# Side-chain swaps in a minibinder against a ClpX-type ZB domain

The target was a ClpX-type ZB domain-containing protein from Bradyrhizobium.

Target sequence: MKLPEIIRAAIQLSQANRTITFDQLNGLIETEKLEPEDIESLFAALRDAGINIVEAMNASPEVACSFCGKREPEILQLIAGAGGFICNECVQLCVGIIATQNPDWLDQHRQFLTTLPLEPKS

Starting minibinder: NFEPTKEQRSLIELHLLIAEKDGWSIFKFHYRLKENIRRAFGDKDVSDMIRVAFDAYYEMKKRQQ

Modelled complex:
């Protein structure tokens, strides 16, 4: 489906409640690739038509992970910072990134963990 | 030619890993990525970073097929 056709379909789909979700938009695309400019044009057209674009049906949590958008109880814990929050799942991904880019770091991390009063689950 | 910094690469890689893990659509990937680029770097290199990330996103989707 071409971008103008996607825009028209999105407007038609959202007429009743003037709202469209990312999942609904994803269901309209048949091409494998959208350029960033296509997405900006689509969002601009929907906003100009007075359509509210939302991440999900319940996508306005007051406290949620700044990276993945999840909140308790979907994740175990959020850690707050000055500019946002990070959840336990995103912390694990960060460990993976750091370990991959810094080959000696993982041993340092393992050593650090031995200094904490942790109780293994086994 | 755009050469991302280590910090820009790490931000992109984190969002790619989340998108792979949680099955994000391109719309959610774009939304979360753009918000965090702006929080971390302001308006610097936003378009270039998004373009790099989109190429990697579609490469990731190919691997999942």
């Amino acid at each position: 489906m071409k971008l103008p056709e996607i825009i028209r379909a999105a407007i038609q789909l959202s007429q009743a409640n003037r709202t469209i979700t990312f999942d609904q938009l994803n269901g309209l695309i048949e091409t494998e690739k959208l350029e960033p400019e296509d997405i900006e044009s689509l969002f601009a057209a929907l906003r100009d038509a007075g359509i509210n674009i939302v991440e999900a049906m319940n996508a306005s949590p007051e406290v949620a992970c700044s990276f993945c958008g999840k909140r308790e109880p979907e994740i175990l814990q959020l850690i707050a910072g000055a500019g946002g929050f990070i959840c336990n799942e995103c912390v694990q991904l960060c460990v993976g990134i750091i370990a991959t880019q810094n080959p000696d770091w993982l041993d340092q991390h393992r050593q650090f963990l031995t200094t904490l009063p942790l109780e293994p689950k086994s | 030619n755009f050469e991302p910094t280590k910090e820009q690469r790490s931000l992109i890689e984190l969002h790619l890993l989340i998108a792979e893990k949680d099955g994000w659509s391109i719309f959610k990937f774009h939304y979360r990525l753009k918000e965090n680029i702006r929080r971390a770097f302001g308006d610097k290199d936003v378009s270039d970073m998004i373009r790099v990330a989109f190429d990697a996103y579609y490469e990731m989707k190919k691997r999942q097929q």

All structures and binding outcomes here were computed predictions, and none was measured.

## Helices 1 and 3

Trial 1 made I18V/N36Q/Y58I. Set against the running best, then the starting design, this variant was a weaker predicted binder. Binder Ile18 had nestled against target Phe67, Cys68, Cys90 and Leu93, whereas the smaller valine reached only Cys68. Gln36 preserved the hydrogen bond to the backbone of target Ser66, but Ile58 lost the tyrosine's hold on target Lys33 and Leu34. The trial could not separate the effects of the three swaps.

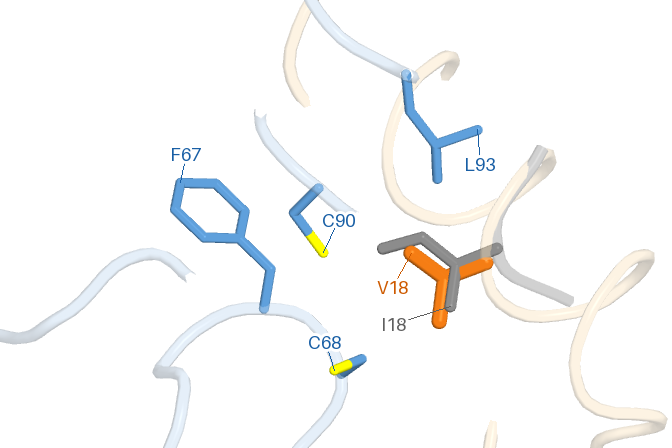
I18V beside target Phe67, Cys68, Cys90 and Leu93, with the old side chain gray, the new one orange and target residues blue. Here and below, any dashes link polar atoms that lie close in one sampled model; the text counts only contacts that most of the models share.

For Y58Q, in trial 2, binding was expected to be weaker than the running best's. Tyr58, on binder helix 3, had lain against target Lys33 and hydrogen-bonded to the backbone of Leu34. Glutamine can also donate a hydrogen bond, yet it found no lasting partner, suggesting that the reach and rigidity of the aromatic ring mattered.

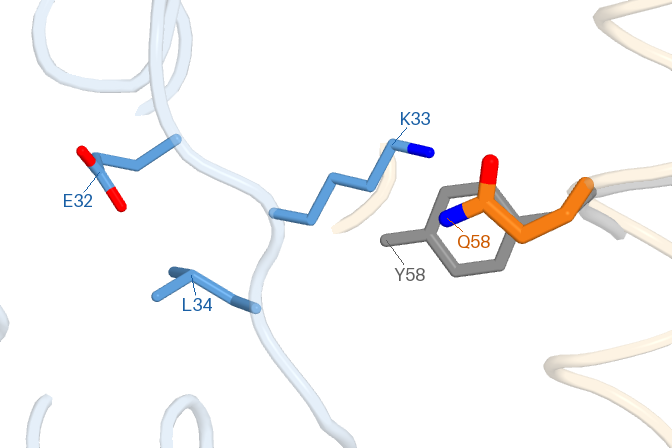
Y58Q beside target Glu32, Lys33 and Leu34.

Trial 3 was R51Q: predicted binding deteriorated versus the running best. Arg51, also on binder helix 3, had formed a salt bridge with target Glu37. The neutral glutamine rested against target Pro36 instead, probably a poor exchange for a positive charge beside this acidic stretch.

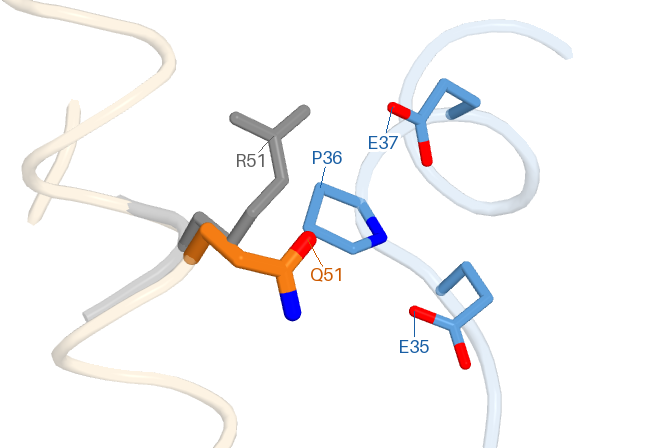
R51Q beside target Glu35, Pro36 and Glu37.

## Helices 1 and 2 and the loop between them

Once W24L was introduced in trial 4, the design became a weaker binder in the prediction. Trp24, in the binder's loop, had leaned on target Cys68, while leucine made no consistent contact and was apparently too short to span the gap. The salt bridge from binder Lys28 to target Glu55 also disappeared.

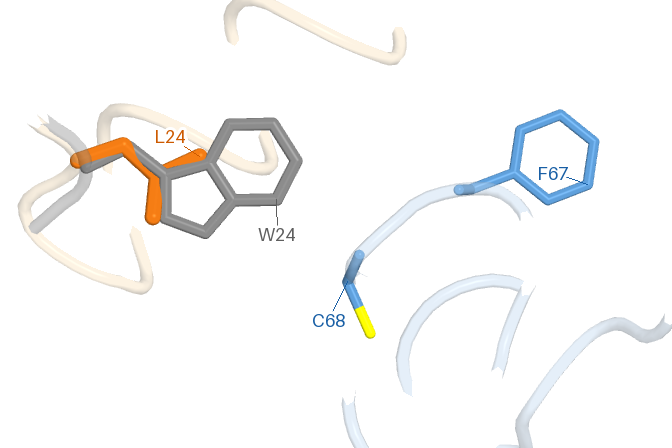
W24L beside target Phe67 and Cys68.

With K34I, in trial 5, the binder was predicted to grip the target less well. Lys34 on binder helix 2 had paired with target Glu40, which isoleucine only grazed. A branched hydrocarbon offers a carboxylate little, so the missing salt bridge was the likely cost.

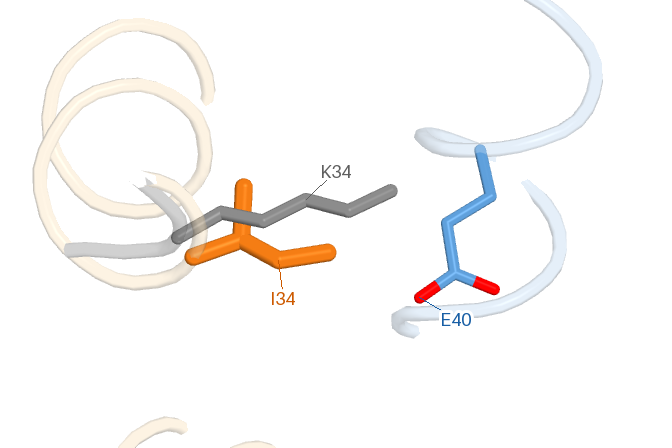
K34I beside target Glu40.

Trial 6 made R32F, and modelled binding suffered. Arg32 on binder helix 2 had formed a salt bridge with target Glu55, whereas phenylalanine settled against target Cys68 and Gly69. Binder Lys28 lost its own bridge to Glu55 as well. The ring's new contacts seemingly did not repay leaving that acid without either positive partner.

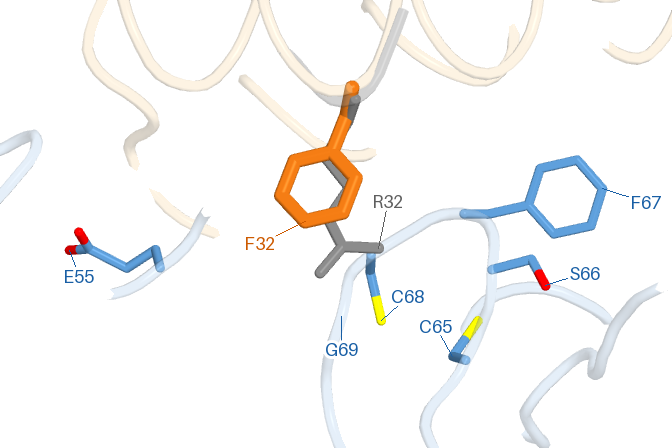
R32F beside target Glu55 and the stretch from Cys65 to Gly69.

The I18P variant of trial 7, set against the running best, was predicted to be a weaker binder. Of the hydrophobic target patch that Ile18 had covered, proline touched only Leu93, giving up Phe67, Cys68 and Cys90. Proline also lacks the backbone amide hydrogen that helices use for bonding, so it may have distorted binder helix 1.

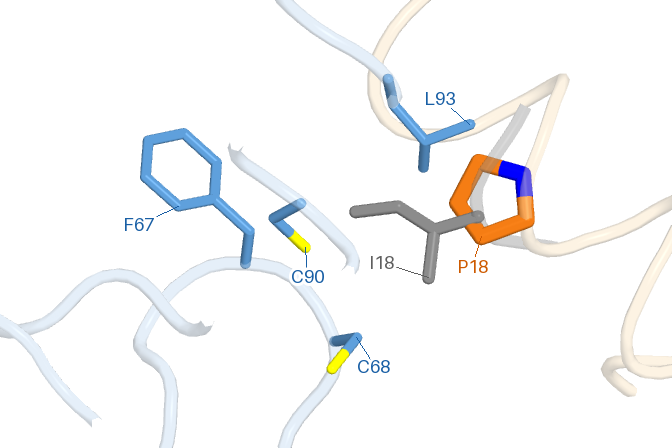
I18P beside target Phe67, Cys68, Cys90 and Leu93.

For Y31F, in trial 8, expected binding was on par with the running best's. Either ring at this position on binder helix 2 lay against target Phe22 and Glu55, which suggested that the hydroxyl contributed little. The swap was not carried forward.

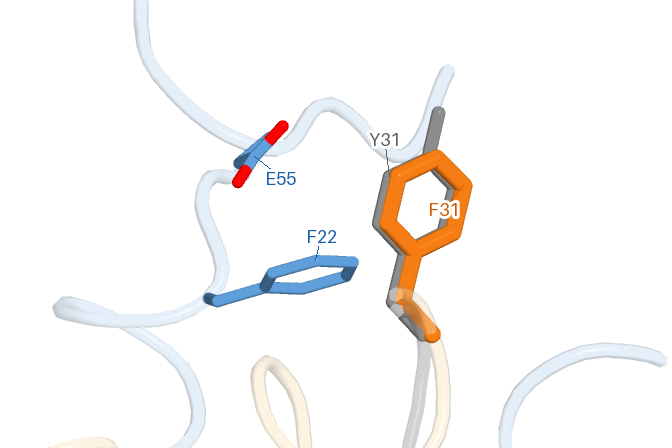
Y31F beside target Phe22 and Glu55.

Trial 9 was D22R: predicted binding deteriorated sharply. Asp22 on binder helix 1 had formed a salt bridge with target Lys70 while sitting near the like charge of Glu89. Arginine reversed the arrangement, pairing with Glu89 and pressing a positive charge against Lys70. Neighboring binder Lys21 lost both its bridge to Glu89 and its contact with target Leu93, so the new pairing appeared to displace an existing one.

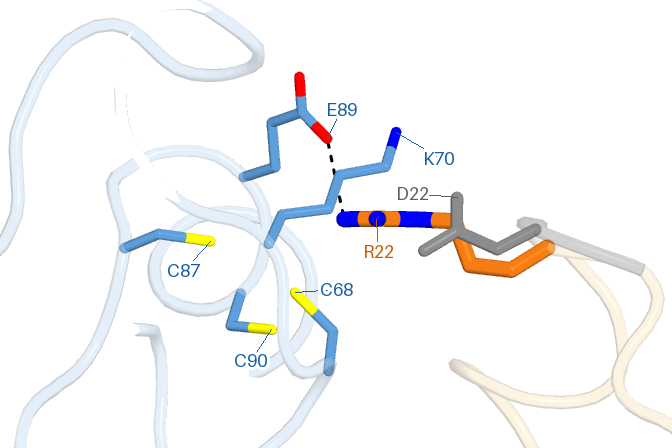
D22R beside target Cys68, Lys70 and Glu89.

Once K28E/H30Y/R32F was introduced on binder helix 2 in trial 10, the design became a weaker predicted binder. Glu28 still touched target Phe22, but neither it nor Phe32 could form a salt bridge with target Glu55. Tyr30 kept the hydrogen bond to target Glu40 and added contacts with Pro36 and Phe43. Since R32F had been unfavorable alone, the result said little about the other two swaps.

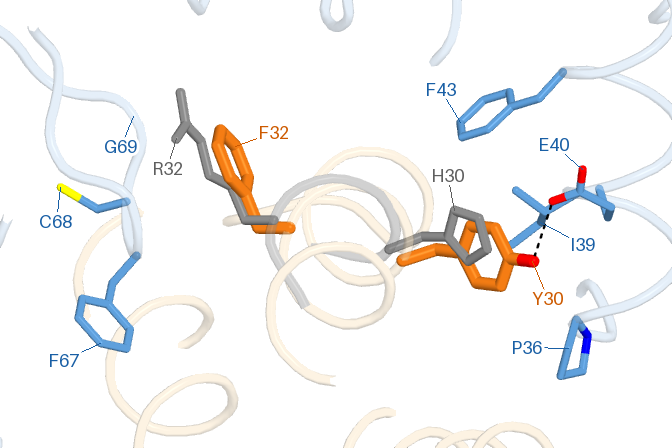
R32F and H30Y with target Pro36, Ile39, Glu40, Phe43, Phe67, Cys68 and Gly69.

With L14F, in trial 11, the binder's modelled grip on the target worsened. Leu14 on binder helix 1 had fitted among target Phe67, Leu93, Cys94 and Ile97. Phenylalanine retained them all and reached Cys90 too, so the contacts did not explain the result. The larger ring may simply have fitted less comfortably.

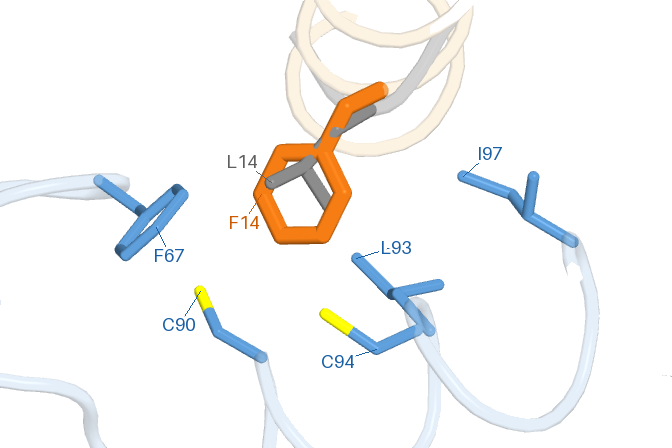
L14F among target Phe67, Cys90, Leu93, Cys94 and Ile97.

## Contacts across the three helices

Trial 12 made L17V/W24M/F54N, and predicted binding improved. On binder helix 1, Val17 kept its contact with target Leu93 but let go of Ile97. In the loop, Met24 preserved the contact with target Cys68 that leucine had lost. On helix 3, Phe54 had covered target Glu35, Pro36 and Ile39, while Asn54 stayed against Pro36 and added a hydrogen bond to the backbone of Leu34.

A small amide plausibly suited that exposed backbone, although no swap was tested alone and none could take the credit. All three were carried forward into the new running best.

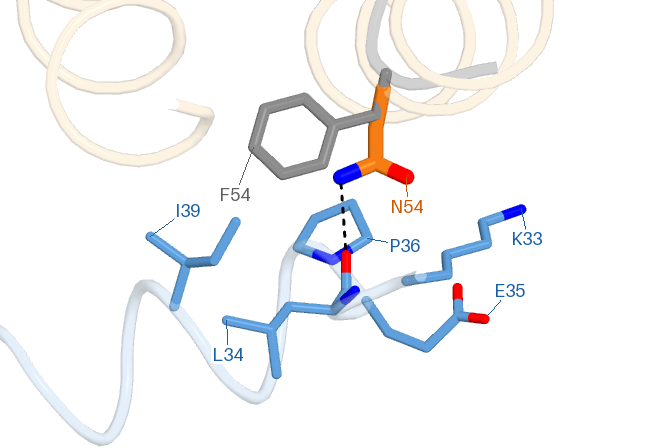
F54N beside target Lys33, Leu34, Glu35, Pro36 and Ile39.

The Y58V variant of trial 13, set against this running best, was a far weaker predicted binder. Valine held neither target Lys33 nor the Leu34 backbone. Binder Asn54 also lost its hydrogen bond to Leu34, and binder Asp55 its salt bridge with Lys33. The tyrosine therefore seemed to steady this whole part of helix 3 against the target loop.

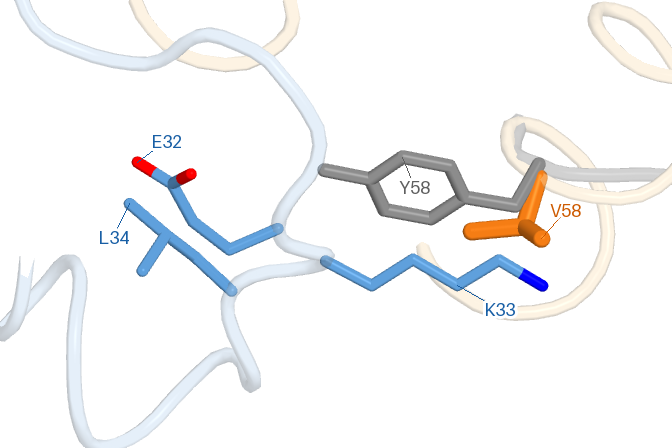
Y58V beside target Glu32, Lys33 and Leu34.

For I18L/H30F/R32L, in trial 14, binding was expected to be much weaker than the running best's. Binder Leu18 touched the same target residues as isoleucine had. Phe30 kept the histidine's neighbors but could not hydrogen-bond to target Glu40, and Leu32 traded the salt bridge with target Glu55 for contact with Cys68. Depriving two acids of polar partners was a plausible cause, though the swaps were not separated.

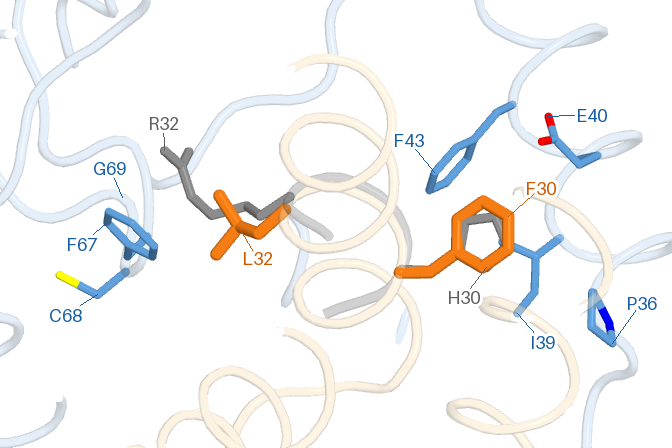
H30F and R32L with target Pro36, Ile39, Glu40, Phe43, Phe67, Cys68 and Gly69.

Trial 15 was N36H: computed binding fell far below that of the running best. Asn36 on binder helix 2 had hydrogen-bonded to the backbone of target Ser66, whereas histidine merely brushed Ser66 and Phe67. Binder Met24 also came away from target Cys68. A backbone partner demands precise distance and direction, which the bulkier ring probably could not meet.

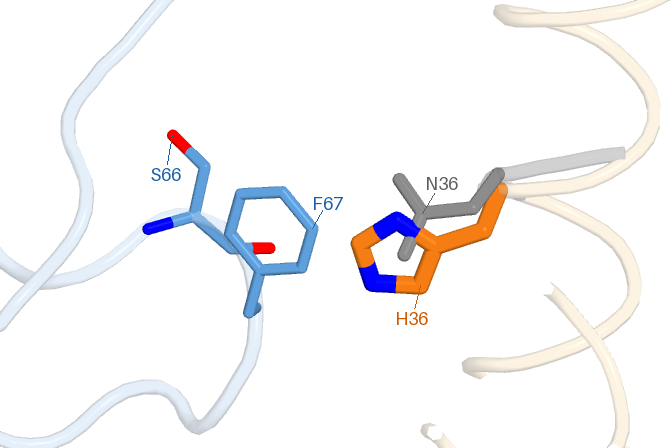
N36H beside target Ser66 and Phe67.

## Around target Lys70, Leu34 and Glu55

Once D22N/K28R/N54L was introduced in trial 16, the design became a much weaker binder in the prediction. Asn22 reduced the salt bridge with target Lys70 to a hydrogen bond. Leu54 remained on target Pro36 but lost the bond to the Leu34 backbone, and binder Asp55 parted from target Lys33. Arg28 kept the lysine's contacts and added a salt bridge with target Asp23. The losses may have outweighed that addition, but no single swap could be blamed.

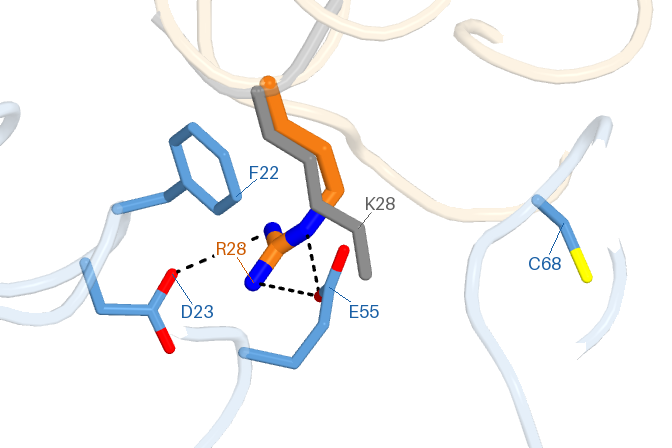
K28R beside target Phe22, Asp23, Glu55 and Cys68.

With R32V, in trial 17, the binder was predicted to hold the target less tightly. Valine touched target Phe67 in place of the salt bridge with Glu55, and no other contacts changed. As with phenylalanine, a nonpolar contact seemed an inadequate substitute for the arginine's charge and reach.

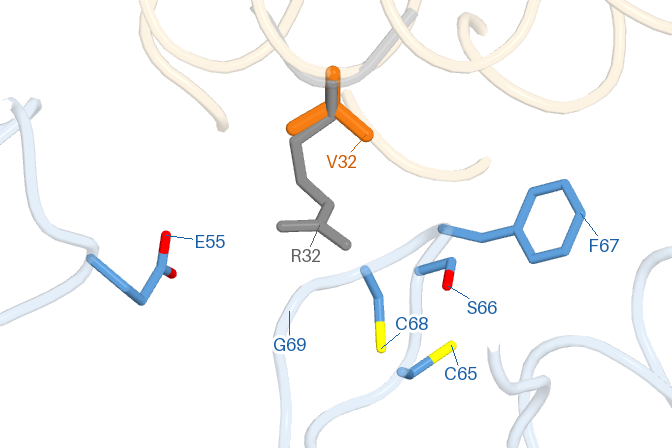
R32V beside target Glu55 and the stretch from Cys65 to Gly69.

Trial 18 made K28L, and modelled binding improved. Lys28 on binder helix 2 had lain against target Phe22 while forming a salt bridge with Glu55. Leucine kept only the Phe22 contact, and binder Arg32 gained one with target Phe67. A hydrophobic side chain may have suited the Phe22 ring better, with the charge dispensable because Arg32 still paired with Glu55. The swap was carried forward.

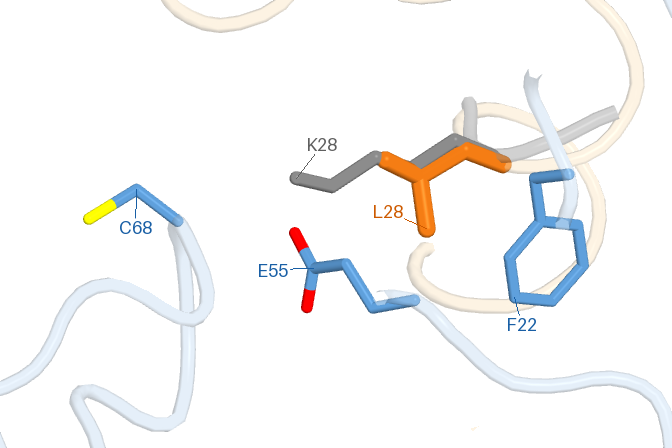
K28L beside target Phe22, Glu55 and Cys68.

## The interface as a whole

The best design overall carried L17V/W24M/K28L/F54N. It was predicted to bind far better than the starting design, and its interface was modelled with confidence.

Final minibinder: NFEPTKEQRSLIELHLVIAEKDGMSIFLFHYRLKENIRRAFGDKDVSDMIRVANDAYYEMKKRQQ

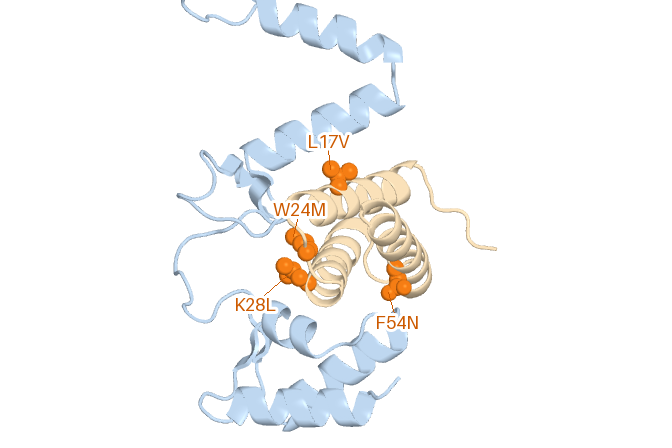
The final complex, with the target pale blue, the binder pale orange and the side chains changed from the start as orange spheres.

The predictions favored a hydrophobic center made of well-fitting side chains. On binder helix 1, Leu14 and Ile18 covered the patch around target Phe67, and neither phenylalanine at 14 nor proline at 18 served as well. On helix 2, leucine was preferred to lysine at 28, and either tyrosine or phenylalanine served at 31, both facing target Phe22. Binder Phe27 sat among target Phe22, Leu25, Ile39, Phe43 and their neighbors, but was never varied.

Around that center, the predictions favored binder charges matched to the target's: Asp22 for Lys70, Arg32 for Glu55, Lys34 for Glu40 and Arg51 for Glu37. They also favored hydrogen bonds to the target backbone, from binder Asn36 to Ser66 and from binder Tyr58 to Leu34. Binder Val17, Met24 and Asn54 were supported only as a set.

The swaps to avoid, on these predictions, were those that neutralized or reversed the matched charges, shortened Tyr58, or put histidine at 36 or leucine at 24. Added contact did not guarantee better predicted binding, and the one salt bridge given up to advantage involved a target acid that still had another partner.